The target is a bacterial N-acetyltransferase family protein.

Target sequence: MKRSIELKSLGAEHQGEVMNILNYYVENSFAAYPEKKLPDAFYGNLLEMTKGYPAYVVKIDGKVIGFSFLRAYNPVAFNESAEITCFIDKDYSGKGIGKIILNKIEESGKNKGICNILASISSQNASSLKFYEKNGFVECGRFPEIGKKFGKKVDVVYMIKKINHISNN

Starting nanobody, numbered sequentially along the chain: EVQLVESGGGLVQAGGSLRLSCAASGSTSGIIFMGWYRQAPGKQRVVVASIDINGIAFYSNSVKGRFTISRDNAKNTVYLQMNSLKPEDTAVYYCWLQVAQIPSYWGQGTQVTVSS

In silico complex, binder last:
């Protein structure tokens, strides 16, 4: 029997499952900067910031096992550039699911006029750096030692993928 | 766990000035932008101004020339100097932080009311 993989628009009903995934990485990795769990109510910030942008959960057999969205890189300017967030449940990582939801994000981003997707990645998050590199992102900048997590100094590495191009007209 | 504390809102007559402040506390690692949004009654929240880590400021067209955003990186505080205020500037003003790798943080907002 084949698995059922579904992509659904990110909605208010996904709060518990999305926050559980995010908070695992908050507490156990360099994939997110906070060291302590974010409250469930933080999800409201996520919904507000993704208004008008592609935002999805990925489900397998009815269970949310990942999420991804775009948000404005600079909400005042550079409207054709967006920043991506993507998290996959640890028990489902390494199974190509990140690429599936990334492809949906890129497709929807193109349809909304987004030309550049930026990913901001901790220098200590080697798996994320490799994931984006394999998916056509290239390093475009680095903020050296801008942060600290778990007693370690980290750079924020920016990677970029061009998913659309500006019309010559 | 970042907390944002806004201050400086209030009632002011048209043509007057207000200065908003927002202090960020908690972990301040990875802040890329700080800024202000506002929400008028019955309207969607819209961006007013932002300032990047290098101090480069960006303004919406409706406030250019009247508002000035600045930041004090040592205090993790962002300021909005609002001059030549108009009744259409009446709104709740929200402090906003964009942090690398996670969704942005919002303050609880401070009311600005501009009477004619």
């Amino acid at each position: 029997m084949k698995r059922s993989i579904e992509l659904k628009s990110l909605g208010a009903e996904h709060q518990g499952e999305v926050m559980n995934i995010l908070n695992y990485y908050v507490e156990n990795s360099f994939a997110a900067y906070p060291e302590k769990k974010l409250p469930d109510a933080f999800y409201g910030n996520l919904l507000e910031m993704t208004k008008g942008y592609p935002a999805y959960v990925v489900k397998i057999d009815g269970k949310v096992i990942g999420f991804s969205f775009l948000r404005a890189y600079n909400p005042v300017a550079f409207n054709e550039s967006a920043e991506i967030t993507c998290f996959i449940d640890k028990d489902y990582s390494g199974k190509g699911i990140g690429k599936i939801i990334l492809n949906k994000i890129e497709e929807s981003g193109k349809n909304k006029g987004i030309c550049n997707i930026l990913a901001s990645i901790s220098s200590q998050n080697a798996s994320s750096l490799k994931f984006y590199e394999k998916n056509g992102f290239v390093e475009c900048g680095r903020f050296p030692e801008i942060g600290k997590k778990f007693g370690k100094k980290v750079d924020v590495v920016y990677m970029i993928k061009k998913i659309n191009h500006i019309s010559n007209n | 766990e970042v907390q944002l504390v806004e201050s400086g809102g209030g009632l002011v007559q048209a043509g007057g000035s207000l200065r908003l402040s927002c202090a960020a506390s908690g972990s301040t690692s990875g802040i890329i932008f700080m800024g202000w949004y506002r929400q008028a009654p019955g309207k969607q929240r819209v961006v007013v101004a932002s300032i990047d880590i290098n101090g480069i400021a960006f303004y919406s067209n409706s406030v250019k020339g009247r508002f000035t955003i600045s930041r004090d990186n040592a205090k993790n505080t962002v300021y909005l100097q609002m001059n030549s205020l108009k009744p259409e500037d009446t709104a709740v003003y929200y402090c906003w932080l964009q942090v690398a790798q996670i969704p942005s943080y919002w303050g609880q907002g401070t009311q600005v009311t501009v009477s004619s």

All structures and binding effects described here are computed predictions, not measurements.

In trial 1, W96Q/Q101L is predicted to weaken binding. In the starting binder's CDR3, Trp96 rests against target Pro75, while Gln101 contacts target Tyr33 and Ser120, bonding to the latter through its backbone. The variant cannot be docked with confidence, so the loss of the aromatic ring and that of the polar amide cannot be weighed separately. The starting design remains the parent sequence.

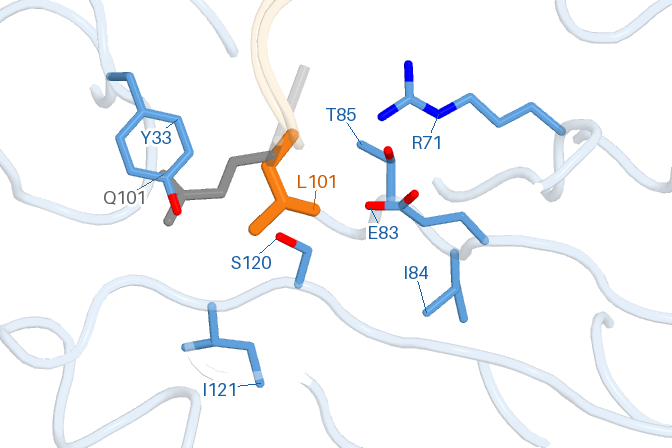
Q101L near target Tyr33, Glu83 and Ser120, with the old side chain in gray, the new one in orange and target residues in blue. Only one of the repeated predictions is pictured each time, with dashes for its possible hydrogen bonds; the text goes by what most predictions agree on, which may be fewer bonds.

Trial 2, A100P in CDR3, is computed to be favorable. Proline keeps the alanine's contact with target Val156. In CDR1, Ser29 gains hydrogen bonds to target Tyr33, and Gly30 forms a backbone-to-backbone bond with target Ile146. Proline restricts the backbone and may thereby help seat the neighboring loop. A100P enters the parent sequence.

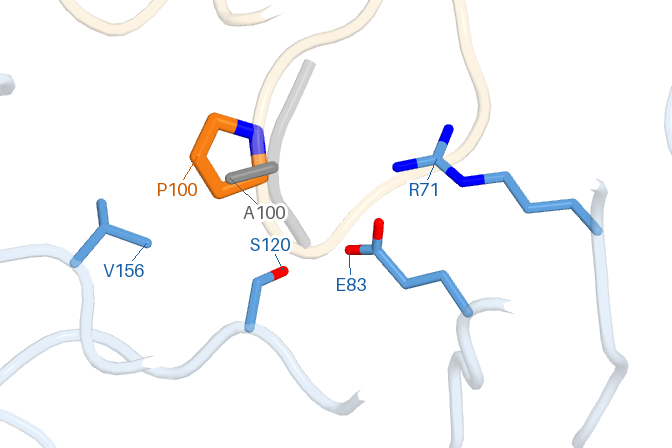
A100P beside target Ser120 and Val156.

S29H/F33Y, in trial 3, ranks far lower than the parent sequence and is discarded. Both positions lie in CDR1, where Ser29 bonds to target Tyr33 and Phe33 lies against target Tyr73 and Asn74. Either the bulkier histidine or the added hydroxyl could be responsible, but no reliable complex emerges to distinguish them.

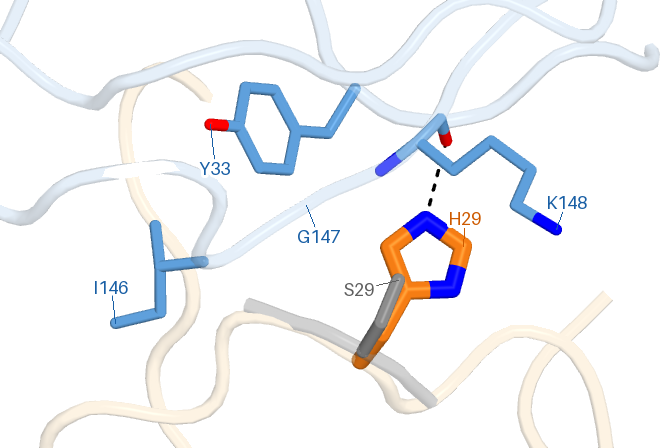
S29H with target Tyr33, Ile146, Gly147 and Lys148.

In trial 4, S29D/I102V is predicted to impair binding and is not kept. Asp29 retains the backbone hydrogen bond to target Tyr33 but loses the one made by the serine side chain. In CDR3, Val102 preserves the isoleucine's contacts with target Ala32, Pro34 and Arg71, though with less nonpolar surface. Either change may contribute.

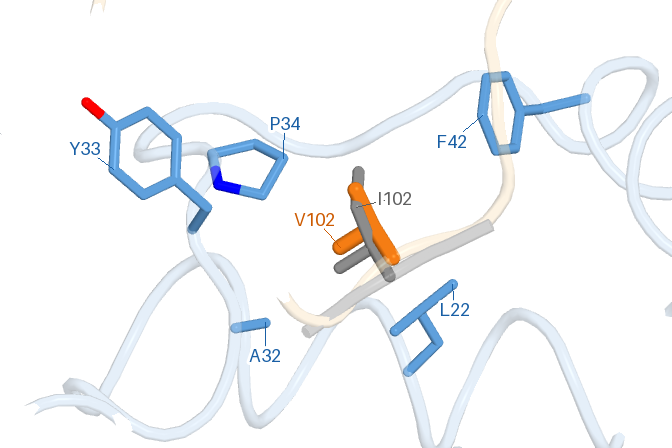
I102V among target Leu22, Ala32, Pro34 and Phe42.

Trial 5 introduces I53R in CDR2 and ranks about level with the parent sequence, which stays unchanged. Arginine lies against target Ile146 as isoleucine did, while binder Pro100 and Gln101 pick up contacts with target Tyr33 and Ala32, respectively. The aliphatic stem of arginine probably stands in for the hydrophobic side chain.

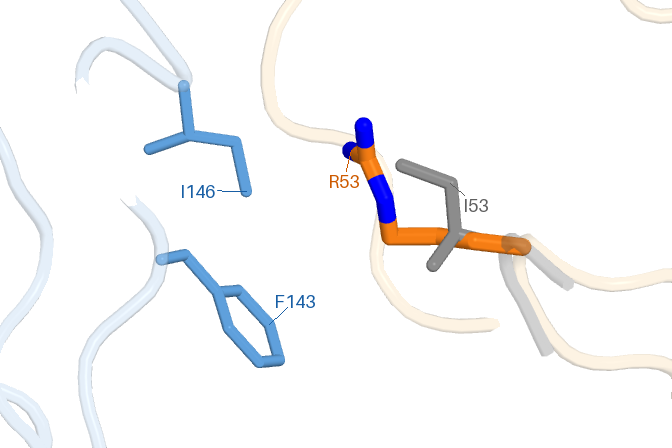
I53R next to target Phe143 and Ile146.

For trial 6, S27K/F33L/P103Q is computed to be strongly unfavorable and is dropped. Binder Ser27 only grazes target Tyr33, Phe33 meets target Tyr73 and Asn74, and Pro103 occupies a hydrophobic patch formed by target Phe42, Leu46, Met49 and Phe69. A polar glutamine would plausibly suit that patch poorly, but with three replacements and an uncertain pose, the cause is unresolved.

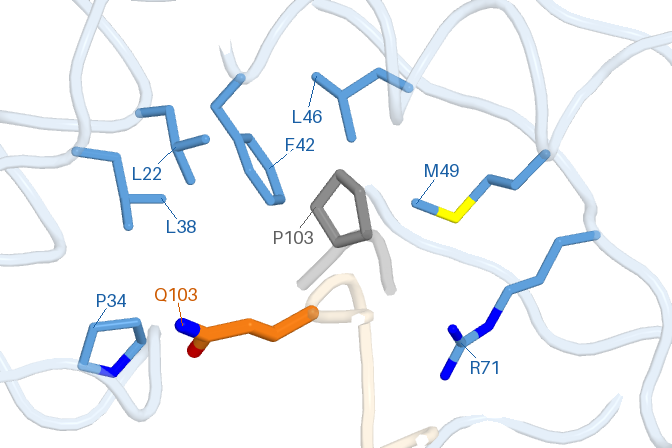
P103Q facing target Phe42, Leu46 and Met49.

Trial 7, S29D/G30F/P103L, leaves predicted binding essentially unchanged and is not adopted. Asp29 moves from target Tyr33 to Gly147 and the backbone of Lys148. Phe30 gives up the glycine's backbone bond but spreads across target Tyr33, Ile146, Gly147, Lys148, Val154 and Val156. Leu103 touches target Pro34 and Phe42, leaving Leu46, Met49 and Phe69. Binder Ile102 also loses target Pro34 and Arg71, and framework Tyr37 loses target Pro75. Gains in CDR1 may be offset by these losses.

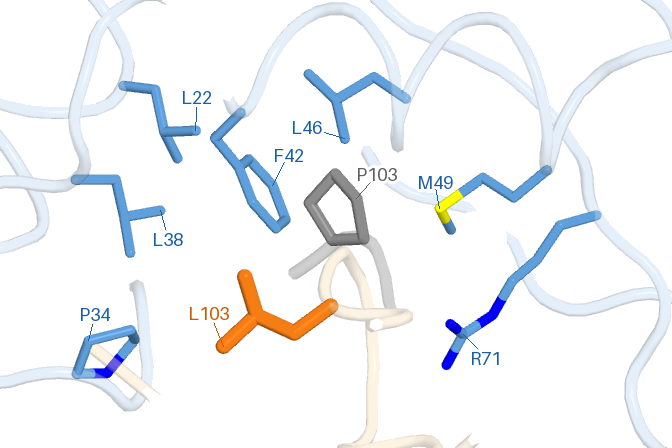
P103L with target Pro34, Phe42, Leu46 and Met49.

In trial 8, P100H/Y105N is predicted to weaken binding greatly and is rejected. It removes two CDR3 rings, Pro100 against target Val156 and Tyr105 against target Leu38 and Phe42. More polar residues may fit these nonpolar surfaces badly, although the model finds no dependable placement to confirm this.

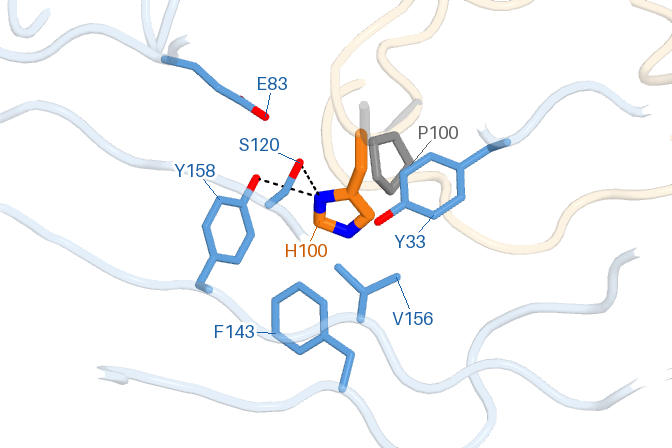
P100H near target Tyr33, Phe143, Val156 and Tyr158.

Q101S alone, in trial 9, ranks much lower and is set aside. In the parent sequence, Gln101 touches target Ala31, reaches the backbone of target Tyr33 with its amide, and bonds to target Ser120 through its own backbone. The variant has no convincing bound pose. Serine is polar but probably too short, and together with the leucine of trial 1 this suggests a need for both reach and hydrogen bonding.

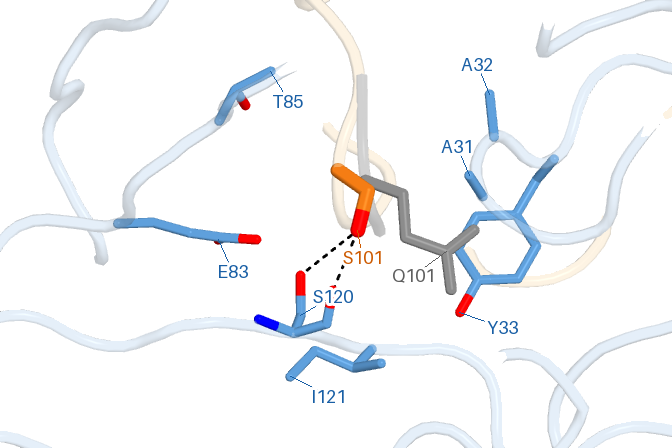
Q101S among target Ala31, Tyr33, Thr85 and Ser120.

Trial 10, I32Y/I102M, is computed to be highly unfavorable, and the parent sequence stands. Binder Ile32 in CDR1 leans on target Phe143, and Ile102 on target Ala32 and Pro34. Both replacements exchange a compact, branched side chain for a longer one, which may disturb the fit, but the predicted complex is too uncertain to tell.

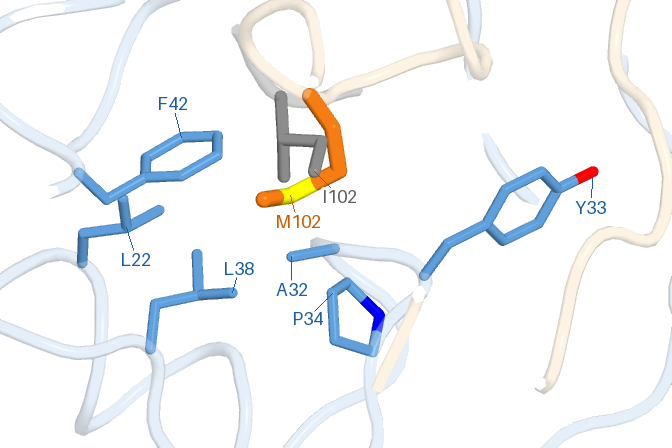
I102M near target Ala32, Pro34 and Phe42.

In trial 11, S29D/G30F/S104Q is predicted to improve binding. Asp29 again bonds to the backbone of target Lys148, and Phe30 again covers the largely nonpolar surface between target Tyr33, Ile146 and Val156. In CDR3, Gln104 gives up the serine's hydrogen bond to target Arg71, instead touching target Met49 and bonding through its backbone to target Asn45. Binder Gln98 now bonds to Arg71. The CDR1 pair thus fares better with S104Q than with P103L in trial 7, though no single replacement can be credited. All three join the parent sequence.

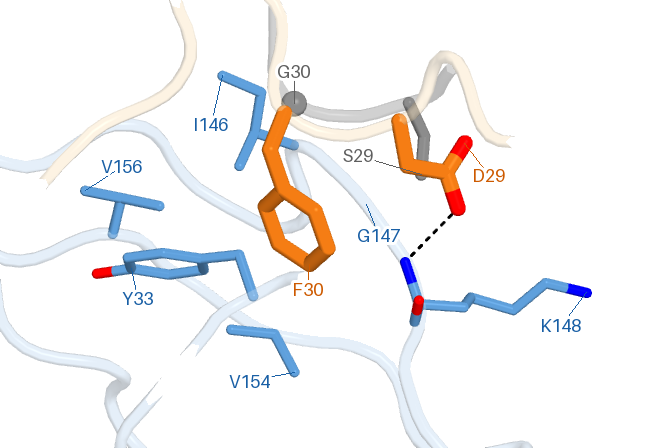
G30F and S29D against target Tyr33, Ile146, Gly147, Lys148, Val154 and Val156.

Trial 12, V99A/I102F, is predicted to impair binding severely and is not retained. Binder Val99 and Ile102 both bond to target Arg71 through their backbones, and Ile102 also touches target Pro34. Either side chain could keep such a bond in principle, so a distorted CDR3 is possible, but no trustworthy pose is available to show it.

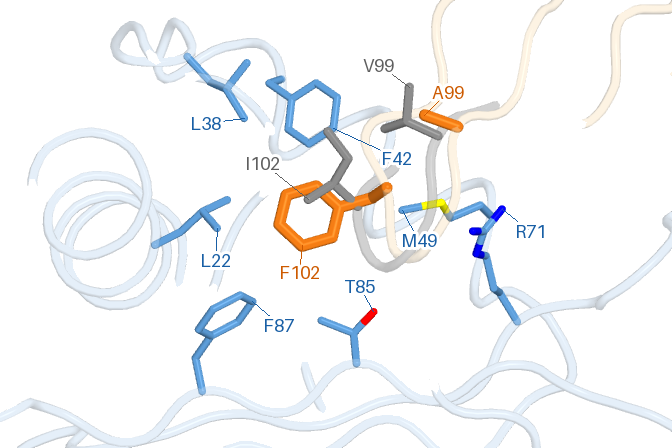
I102F and V99A with target Leu22, Phe42, Arg71 and Phe87.

Tested alone in trial 13, I102V ranks lower and is left out. Valine keeps the contacts with target Pro34 and Arg71, yet its neighbors shift. Binder Gln98 loses its bond to Arg71, and Gln101 trades backbone bonds to target Glu83 and Thr85 for bonds to target Ile84 and Ser120. The extra carbon of isoleucine may help hold the loop in place, consistent with trial 4.

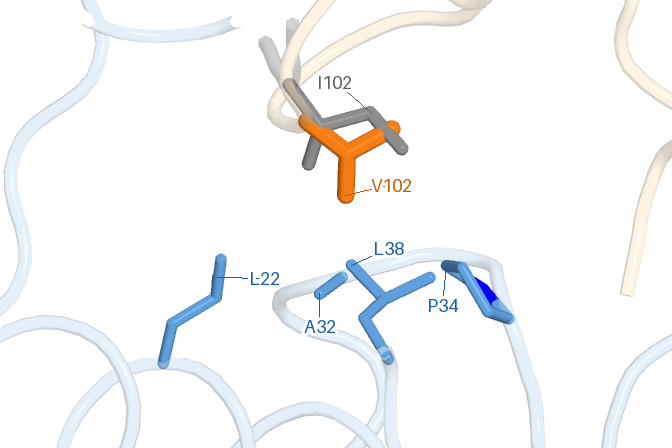
I102V beside target Leu22, Ala32, Pro34 and Leu38.

In trial 14, V99G/P103L is predicted to strengthen binding. Gly99 preserves the backbone bond to target Arg71. Leu103 leaves the proline's site on target Phe42, Asn45, Leu46 and Met49 for target Tyr33 and Pro34, while binder Ile102 now lies against target Leu22, Pro34, Phe42 and Leu46. Binder Ile32, Tyr37 and Ile53 gain contacts with target Tyr158, Pro75 and Phe143, respectively. Since P103L gave no net gain in the combination of trial 7, its effect may depend on context, perhaps on the flexibility of glycine. Both replacements pass into the parent sequence.

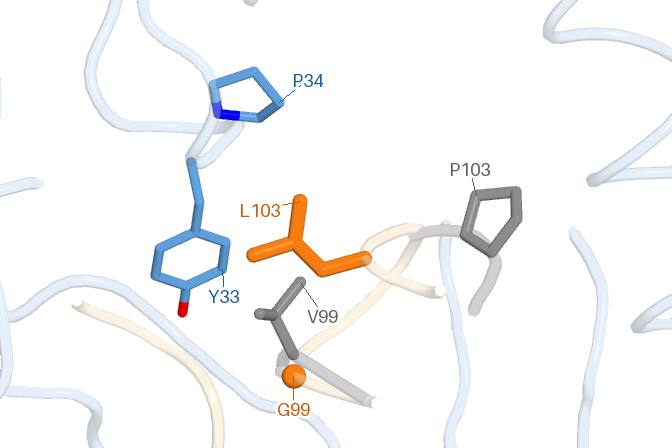
P103L and V99G near target Tyr33 and Pro34, with the old binder laid onto the new pose.

F30R, in trial 15, is computed to be unfavorable, so Phe30 stays. Arginine still touches target Tyr33, Ile146 and Gly147 and adds a hydrogen bond to the Tyr33 backbone, but it loses target Lys148, Val154 and Val156. Binder Ile32 also parts from target Tyr158. This site appears to reward broad nonpolar packing more than an added polar bond.

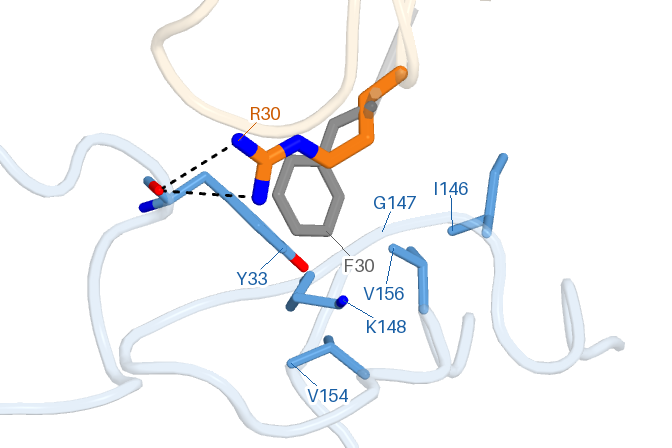
F30R with target Tyr33, Ile146, Lys148, Val154 and Val156.

Trial 16, F58W/I102F, is predicted to weaken binding and is not carried forward. In CDR2, Phe58 spans target Asn74, Val76, Ala77 and Phe78, whereas Trp58 keeps only Val76, and binder Ser50 loses its hydrogen bond to Asn74. Phe102 extends the isoleucine's contacts to target Ala32, Leu38, Met49 and Phe87. The CDR2 losses may outweigh that gain, or the ring at 102 may itself crowd the pocket.

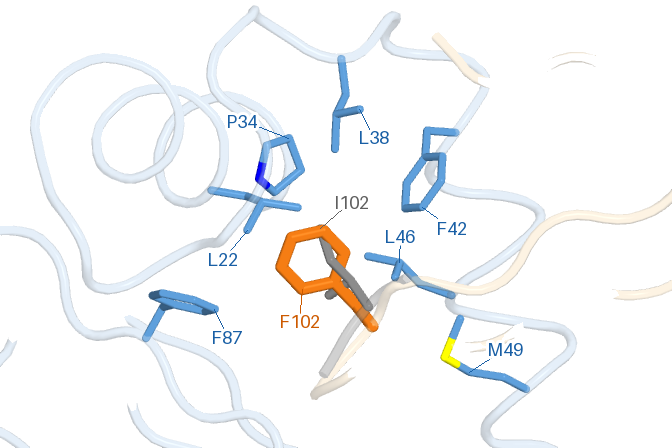
I102F among target Leu22, Pro34, Phe42, Leu46 and Phe87.

In trial 17, Q104N ranks about the same as the parent sequence, which is retained. Asparagine keeps the contact with target Met49 and adds a backbone bond to target Asn45, while binder Tyr105 and Trp106 gain contacts with target Phe42 and Glu48, respectively. These additions bring no clear predicted benefit, suggesting that either amide length is tolerated.

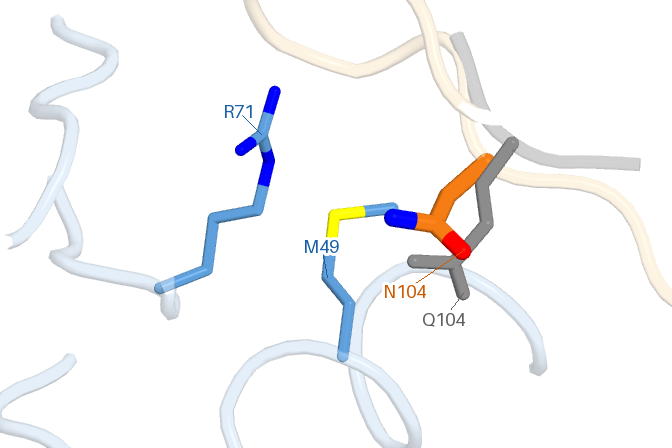
Q104N near target Met49 and Arg71.

The best design is that of trial 14, carrying S29D/G30F/V99G/A100P/P103L/S104Q. It ranks far higher than the starting nanobody, and its interface is predicted with confidence.

Final sequence: EVQLVESGGGLVQAGGSLRLSCAASGSTDFIIFMGWYRQAPGKQRVVVASIDINGIAFYSNSVKGRFTISRDNAKNTVYLQMNSLKPEDTAVYYCWLQGPQILQYWGQGTQVTVSS

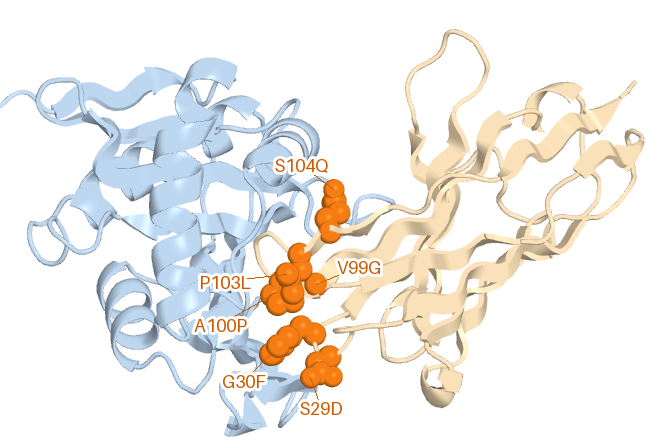
The final complex, with the target in pale blue, the binder in pale orange and side chains that differ from the start as orange spheres.

Against this target, the predictions favor extensive nonpolar packing anchored by hydrogen bonds, many involving backbone atoms. In CDR1, they favor an aromatic ring at 30, covering target Tyr33, Ile146, Val154 and Val156, with Asp29 bonding to the target Lys148 backbone. In CDR3, they favor proline at 100 against target Val156, a long polar glutamine at 101, and isoleucine at 102 in the pocket lined by target Leu22, Pro34, Phe42 and Leu46. Gly99 and Leu103 are supported as a pair, and either glutamine or asparagine serves at 104. Binder Phe33, Tyr37, Val47, Ser50, Phe58 and Trp96 hold the target loop from Tyr73 to Phe78, although none is tested alone, and position 53 accepts isoleucine or arginine.

The clearest predicted penalties come from shortening residue 101 or 102 and from placing arginine at 30. Enlarging residues 32, 58 or 102, altering Phe33, and putting polar residues at 100, 103 or 105 also warrant caution, though that evidence comes only from combined replacements. Additional contacts do not by themselves ensure better predicted binding.